Side-chain preferences of a nanobody against a bacterial DUF2750 protein

A surface that mixes charged and nonpolar groups asks two things of a binder: to cover exposed hydrocarbon, and to find partners for the charges it shields from water. The site considered here, on a bacterial DUF2750 domain-containing protein, is a mostly helical patch where acidic and basic side chains lie among proline, glycine, leucine and aromatic residues. All structures and binding outcomes described below are computed predictions, not measurements.

The target sequence is: MSVAGAQAEAFYSELLDGGAVFTVRDDRGYPAPQNGSGQRAQPFWSKRSRAEHIVDSVPAYGGFDVVEIDGERWRERWLPGLEKDGIHVGLNWSGDDATGYDLPPADVLRNLDARAGSLD

The starting nanobody, which is the current lead at the outset, is: EVKLVESGGGLVQPGGSLRLSCAASGFIFNYYIMGWYRQTPGKQRDLVADILITGKTKYGDSVKGRFTISRDNTKNTVYLQMNSLKPEDTAVYYCAAQDYRDSEPDYWGQGTQVTVSS

Co-folded model of the target and the binder:
């Protein structure tokens, strides 16, 4: 399993355990940088410590605040809204440049529902 | 300019029904969570009902089973059907619009009075 694949899998398990996701914002809003193909994606982390590490260690993120979003609110409001806005979900981006996989919100919801169903 | 215009309020006896409407303009309607709030003098506005961009509905405990929120994205209108009205439902009812990322509504209507009295 790739590093990016392992980070994506950890996102789902940690979200189901902790019940929250984390992102970053400043007074201009929530960043959604473009990837190499021009697709915008908003970064999300499944633990506060993951987001805080990025804010502390990646210069492009140094001016942002970490924001906690309740997991059920995220599923019900954020994922459908991001889908309508055409913004992908970045999953536990890491490393010196804060990189990783991004997926359509509908795919993230489907993956999350599949894992929640197998735990029950 | 964003506008939310409520209508349908009035005086009704206990046990009666009213249907509120809110006509929206100035924003992309189907991108917003729409809601109804109510306020009595000296108190904060309380959520009565909201309807998410997915169509999922949520209700305040005191109105669950009696009130129904709905939306018509082709008419940019949100509705509140209020059945089995009680005197404690007396309030000014406000239509509200909220971006999915915001914890509070972004836009408010001027309100419509609902009075339930014998």
């Amino acid at each position: 399993m790739s590093v990016a694949g392992a980070q994506a899998e950890a996102f789902y398990s940690e979200l189901l355990d902790g019940g929250a996701v984390f992102t970053v914002r400043d007074d201009r809003g929530y960043p959604a940088p473009q990837n190499g193909s021009g697709q915008r994606a908003q970064p999300f982390w499944s633990k506060r410590s993951r987001a805080e590490h990025i804010v502390d260690s990646v210069p492009a993120y140094g001016g942002f605040d970490v924001v906690e979003i309740d997991g059920e609110r995220w599923r019900e409001r954020w994922l459908p809204g991001l889908e309508k806005d055409g913004i992908h979900v970045g999953l536990n981006w890491s490393g010196d440049d804060a990189t990783g996989y991004d997926l359509p919100p509908a795919d993230v919801l489907r993956n999350l529902d599949a894992r929640a169903g197998s735990l029950d | 300019e964003v506008k939310l215009v409520e209508s349908g309020g009035g005086l009704v006896q206990p046990g009666g029904s009213l249907r509120l409407s809110c006509a929206a303009s100035g924003f992309i309607f189907n991108y917003y969570i729409m809601g109804w709030y109510r306020q009595t003098p000296g108190k904060q506005r309380d959520l009565v009902a909201d309807i998410l961009i997915t169509g999922k509905t949520k209700y305040g405990d005191s109105v669950k089973g009696r009130f129904t929120i709905s939306r018509d994205n082709t008419k940019n209108t949100v509705y509140l059907q209020m059945n089995s009205l009680k005197p404690e439902d007396t309030a000014v009812y406000y239509c509200a619009a909220q971006d999915y990322r915001d914890s509070e509504p972004d836009y408010w209507g001027q309100g419509t009075q609902v009075t339930v009295s014998s």

Numbering is sequential along each chain and follows no antibody scheme. Every swap is in one of the nanobody's binding loops, CDR1 to CDR3, and each mutant is made from and compared with the current lead.

The first mutant, N30Y, replaces a CDR1 asparagine that only grazes target K84. The swap is predicted to weaken binding. No reliable bound arrangement emerges, so contacts cannot explain the loss.

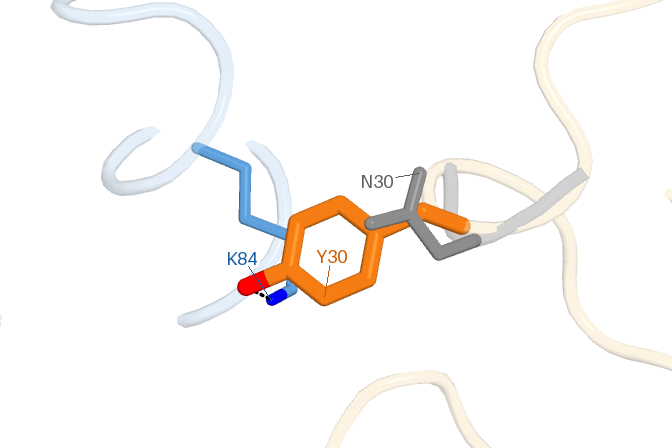
N30Y near target K84, with the old side chain in gray, the new one in orange and target residues in blue. Here and below, any dashes link polar atoms that lie close in one sampled model; the text follows the consensus of the predictions, so the two can differ.

I33Y alters a CDR1 isoleucine that rests against target R77. Predicted affinity decreases. The mutant's placement is uncertain, but a tyrosine ring may be too large for the space beside the arginine.

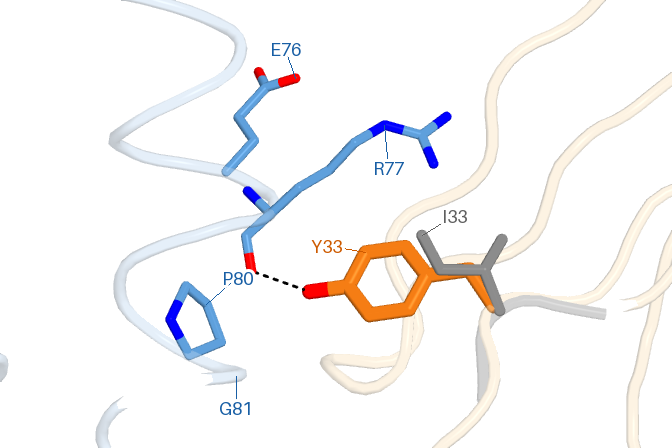
I33Y with target E76, R77, P80 and G81.

T54A+K56R changes two CDR2 residues: T54 lies against target P80, while K56 lies along target E76 and forms a salt bridge with it. The pair is expected to hurt. Arginine keeps the positive charge, but with two swaps and no dependable model of the complex, the loss cannot be assigned to either.

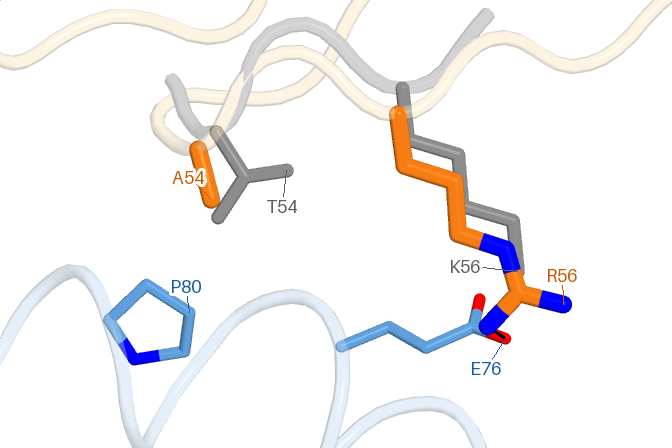
T54A+K56R with target E76 and P80.

L52R puts arginine in place of a CDR2 leucine that leans on target R77. This is predicted to weaken binding greatly. The new contacts are unresolved, although a positive charge beside the target's own arginine would plausibly be repelled.

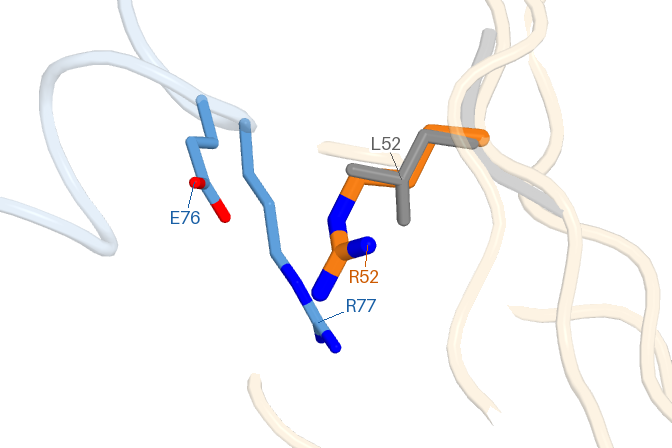
L52R, overlaid on the earlier design's pose, with target E76 and R77.

T54S removes a methyl group from the threonine that meets target P80. The swap is predicted to be harmful, and the complex cannot be modelled with confidence. Serine may offer too little nonpolar surface to the proline ring.

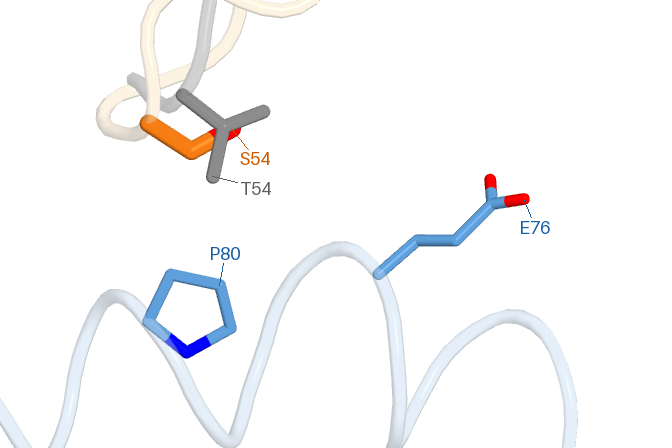
T54S with target E76 and P80.

T54M gives the same neighbor of target P80 a longer, flexible side chain. Predicted affinity falls, with no trustworthy geometry to inspect. Since serine and methionine both fare worse, the compact, branched shape of threonine may matter more than hydrophobicity alone.

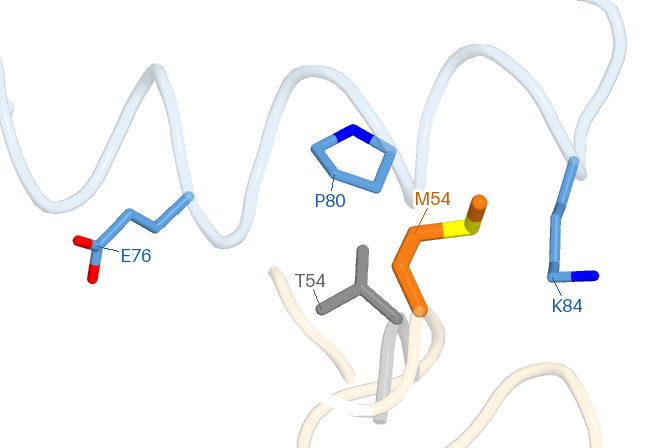
T54M with target E76, P80 and K84.

In CDR3, R101W replaces an arginine that lies against the target's aromatic Y30 and W78. A large decrease in affinity is predicted. The tryptophan's contacts are uncertain, but its rigid, neutral ring may be a poor substitute for a flexible cation, which can interact favorably with aromatic faces.

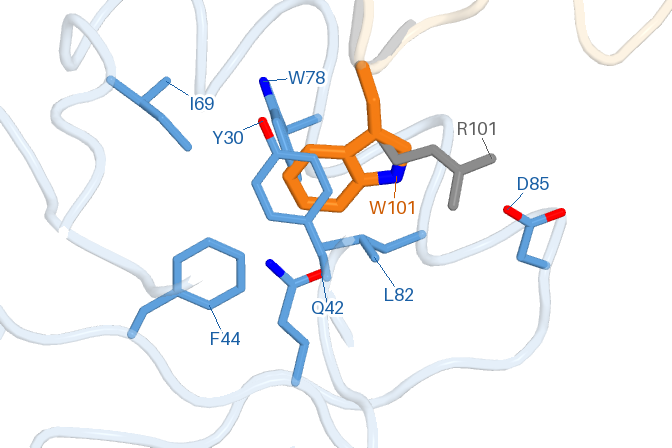
R101W, overlaid on the earlier design's pose, with target Y30, Q42, F44, I69, W78, L82 and D85.

Y100I exchanges the CDR3 tyrosine that nestles among target R77, W78, G81 and L82 and hydrogen bonds to target D85. It is expected to hurt badly. No convincing complex is obtained; presumably isoleucine is too short to span this surface, and it has no hydroxyl for the aspartate.

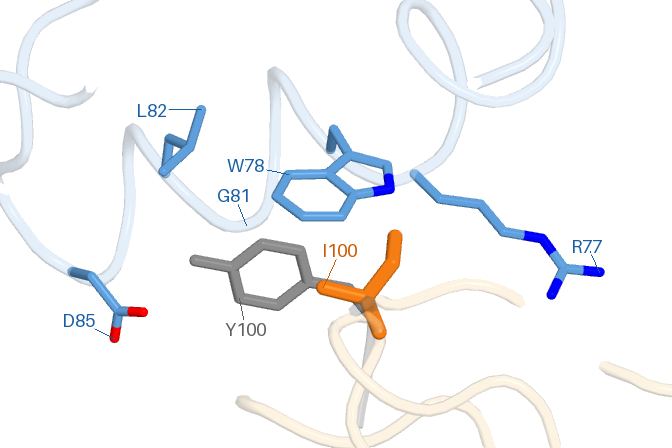
Y100I, overlaid on the earlier design's pose, with target R77, W78, G81, L82 and D85.

N30S+S103E alters two peripheral residues, N30 in CDR1, which brushes target K84, and S103 in CDR3, which brushes target R73. Predicted affinity increases greatly, and this mutant becomes the current lead. Both new residues still make only glancing contact with the same partners. Attraction between the glutamate and target R73 could contribute, but the contacts do not explain so large a gain, and neither swap can be credited alone.

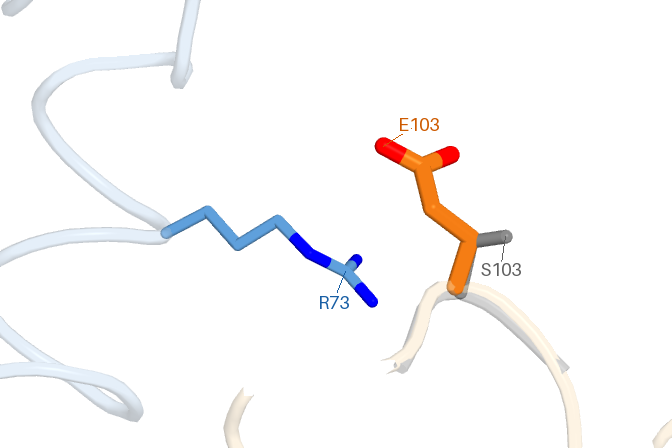
S103E with target R73.

I53E introduces an acid where a CDR2 isoleucine covers target P80 and K84. The swap is predicted to be very harmful, and it leaves the binding mode undefined. Although glutamate could in principle pair with lysine, this position probably needs to cover the hydrocarbon of the proline ring and lysine stem.

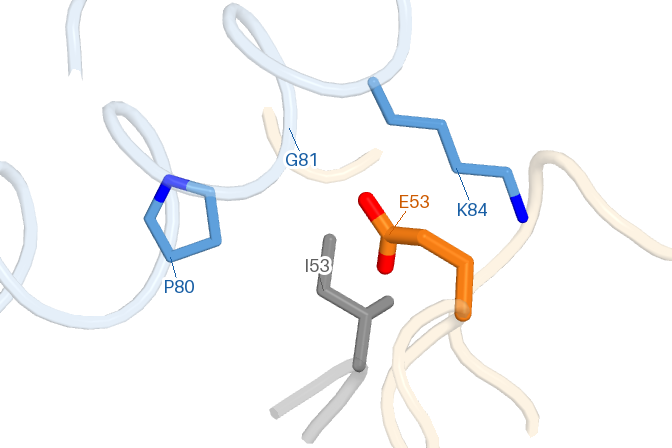
I53E with target P80, G81 and K84.

K58H replaces a CDR2 lysine that forms a salt bridge with target E76 and sits close to the positively charged target R77. The swap is predicted to strengthen binding and joins the current lead. Histidine hydrogen bonds to target E76. Being mostly neutral, it likely keeps a polar link to the acid while easing repulsion from the arginine.

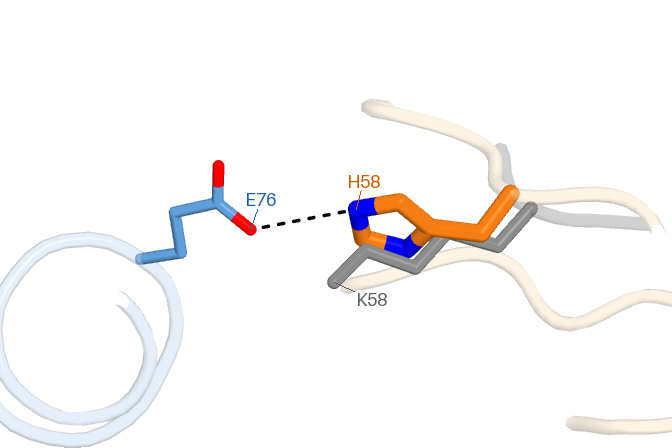
K58H with target E76.

D102S changes a CDR3 aspartate at the fringe of target R73. Predicted affinity is essentially unchanged, and the current lead keeps D102. The serine mutant makes a backbone hydrogen bond to target R73, an interaction that need not depend on a particular side chain.

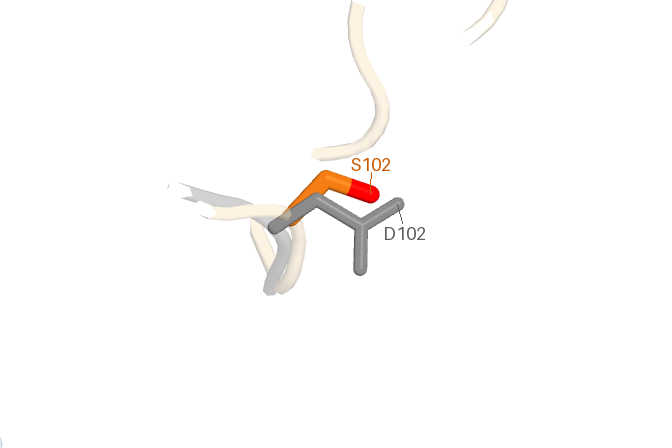
D102S, with no target residue close enough to be drawn.

I53M offers an unbranched nonpolar residue in place of the isoleucine over target P80 and K84. It is expected to hurt. Methionine reaches both of the same partners, so the contacts give no clear cause. Taken with the larger loss for glutamate, this suggests that nonpolar character counts and that isoleucine's stiffer shape adds something further.

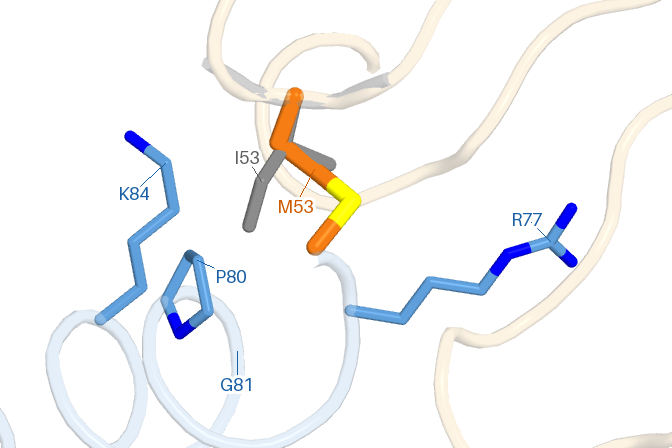
I53M with target R77, P80, G81 and K84.

L52Y+E103Y replaces the leucine that now touches target E76 and R77, along with the glutamate that skims target R73. Together they are predicted to weaken binding severely. Y52 retains the leucine's partners and Y103 settles against target R73, but the salt bridge between nanobody D50 and target R77 disappears. That loss may outweigh the added packing, though this mutant does not separate the two swaps.

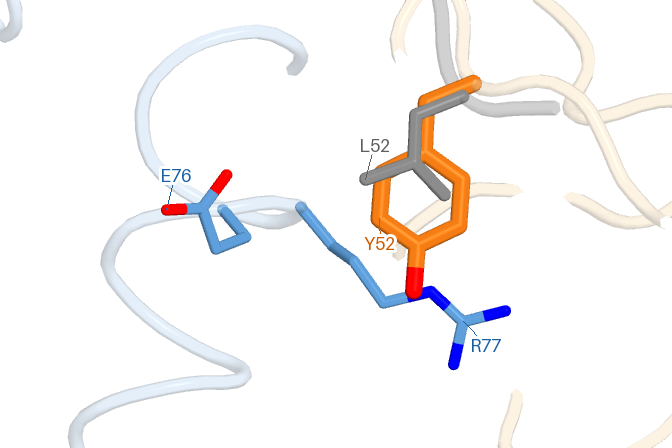
L52Y with target E76 and R77.

Y100M substitutes methionine for the tyrosine that contacts target R77, W78, G81 and L82 and both touches and hydrogen bonds to target D85. Predicted affinity drops steeply, and the nanobody cannot be placed reliably. As with isoleucine, a nonpolar chain seems unable to replace a flat ring tipped with a hydroxyl.

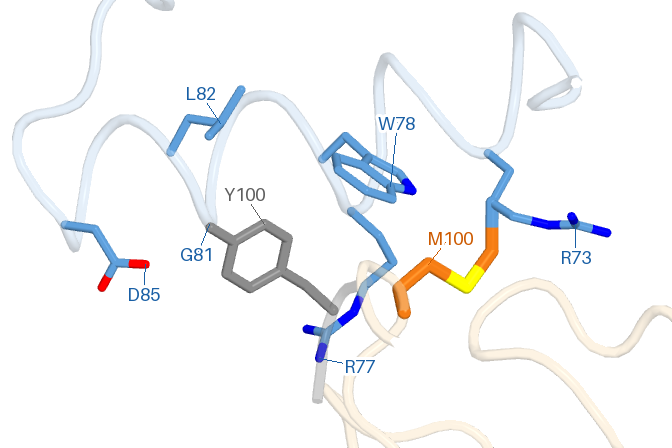
Y100M with target R73, R77, W78, G81, L82 and D85.

S30N+R101N restores asparagine where serine lightly touches target K84, and shortens the arginine lying on target Y30 and W78. The combination is expected to hurt considerably. N30 has no persistent target contact, while N101 still meets both aromatic residues. Losing a long cation beside those rings is a plausible cause, but the reversal at position 30 may share responsibility.

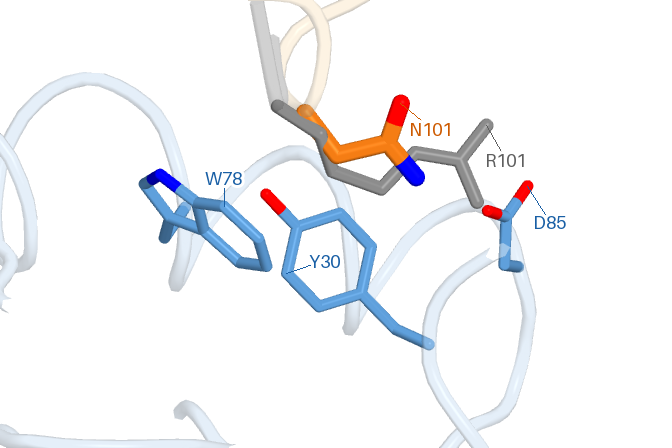
R101N with target Y30, W78 and D85.

Y31S trims a CDR1 tyrosine that presses against target K84. The swap is predicted to be helpful and is carried into the current lead. Serine scarcely reaches the lysine, so direct contacts do not account for the gain. A smaller residue here may let neighboring loops settle more comfortably.

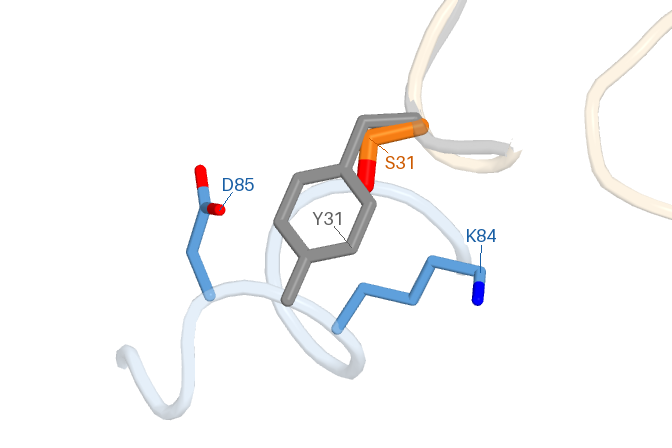
Y31S with target K84 and D85.

R101K exchanges the arginine on target Y30 and W78 for another basic residue. It is predicted to be harmless but brings no clear gain, so R101 stays. Lysine lies against the same rings. Set beside the tryptophan and asparagine mutants, this suggests that length and positive charge are the useful features.

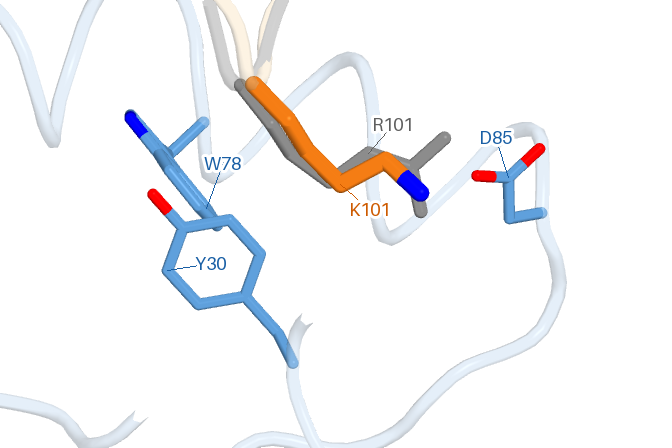
R101K with target Y30, W78 and D85.

L52F places an aromatic ring where leucine meets target E76 and R77. Predicted affinity decreases sharply. Phenylalanine keeps both contacts, yet the salt bridge from nanobody D50 to target R77 is again lost, this time through a single swap. A ring at position 52 probably crowds that ion pair, which could also explain the result for L52Y+E103Y.

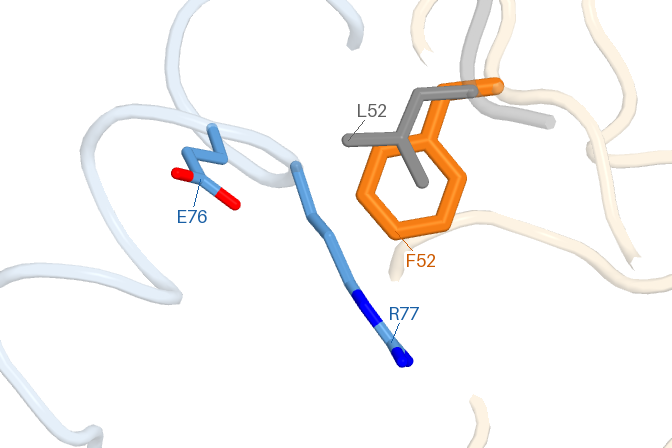
L52F with target E76 and R77.

The best design overall carries N30S+Y31S+K58H+S103E. It is predicted to bind far more strongly than the starting nanobody, and its interface is modelled with moderate confidence.

Its sequence is: EVKLVESGGGLVQPGGSLRLSCAASGFIFSSYIMGWYRQTPGKQRDLVADILITGKTHYGDSVKGRFTISRDNTKNTVYLQMNSLKPEDTAVYYCAAQDYRDEEPDYWGQGTQVTVSS

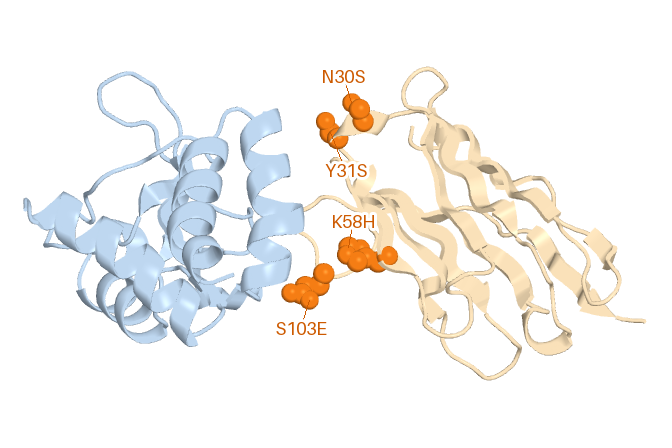
The whole final complex, with the target in pale blue, the nanobody in pale orange and side chains that differ from the start as orange spheres.

The predictions favor a binder whose interface is carried by CDR2 and CDR3. In CDR3, this means tyrosine at 100, spanning the target helix and hydrogen bonding to target D85, and a long cation, arginine or lysine, at 101 against target Y30 and W78. Around target R77, they favor aliphatic side chains at nanobody positions 33 and 52 and an intact salt bridge from D50. The branched I53 and T54 of the nanobody suit target P80, while target E76 is best served by lysine at 56 and histidine at 58.

At the nanobody's margins, the predictions favor serine at 31 and, as a pair, serine at 30 with glutamate at 103, while position 102 accepts aspartate or serine. They disfavor tyrosine at 30 or 33, a ring or positive charge at 52, an acid at 53, methionine at 53 or 54, serine at 54, aliphatic replacements at 100 and tryptophan at 101. On this surface, close fit and well-placed charge appear to count for more than added bulk.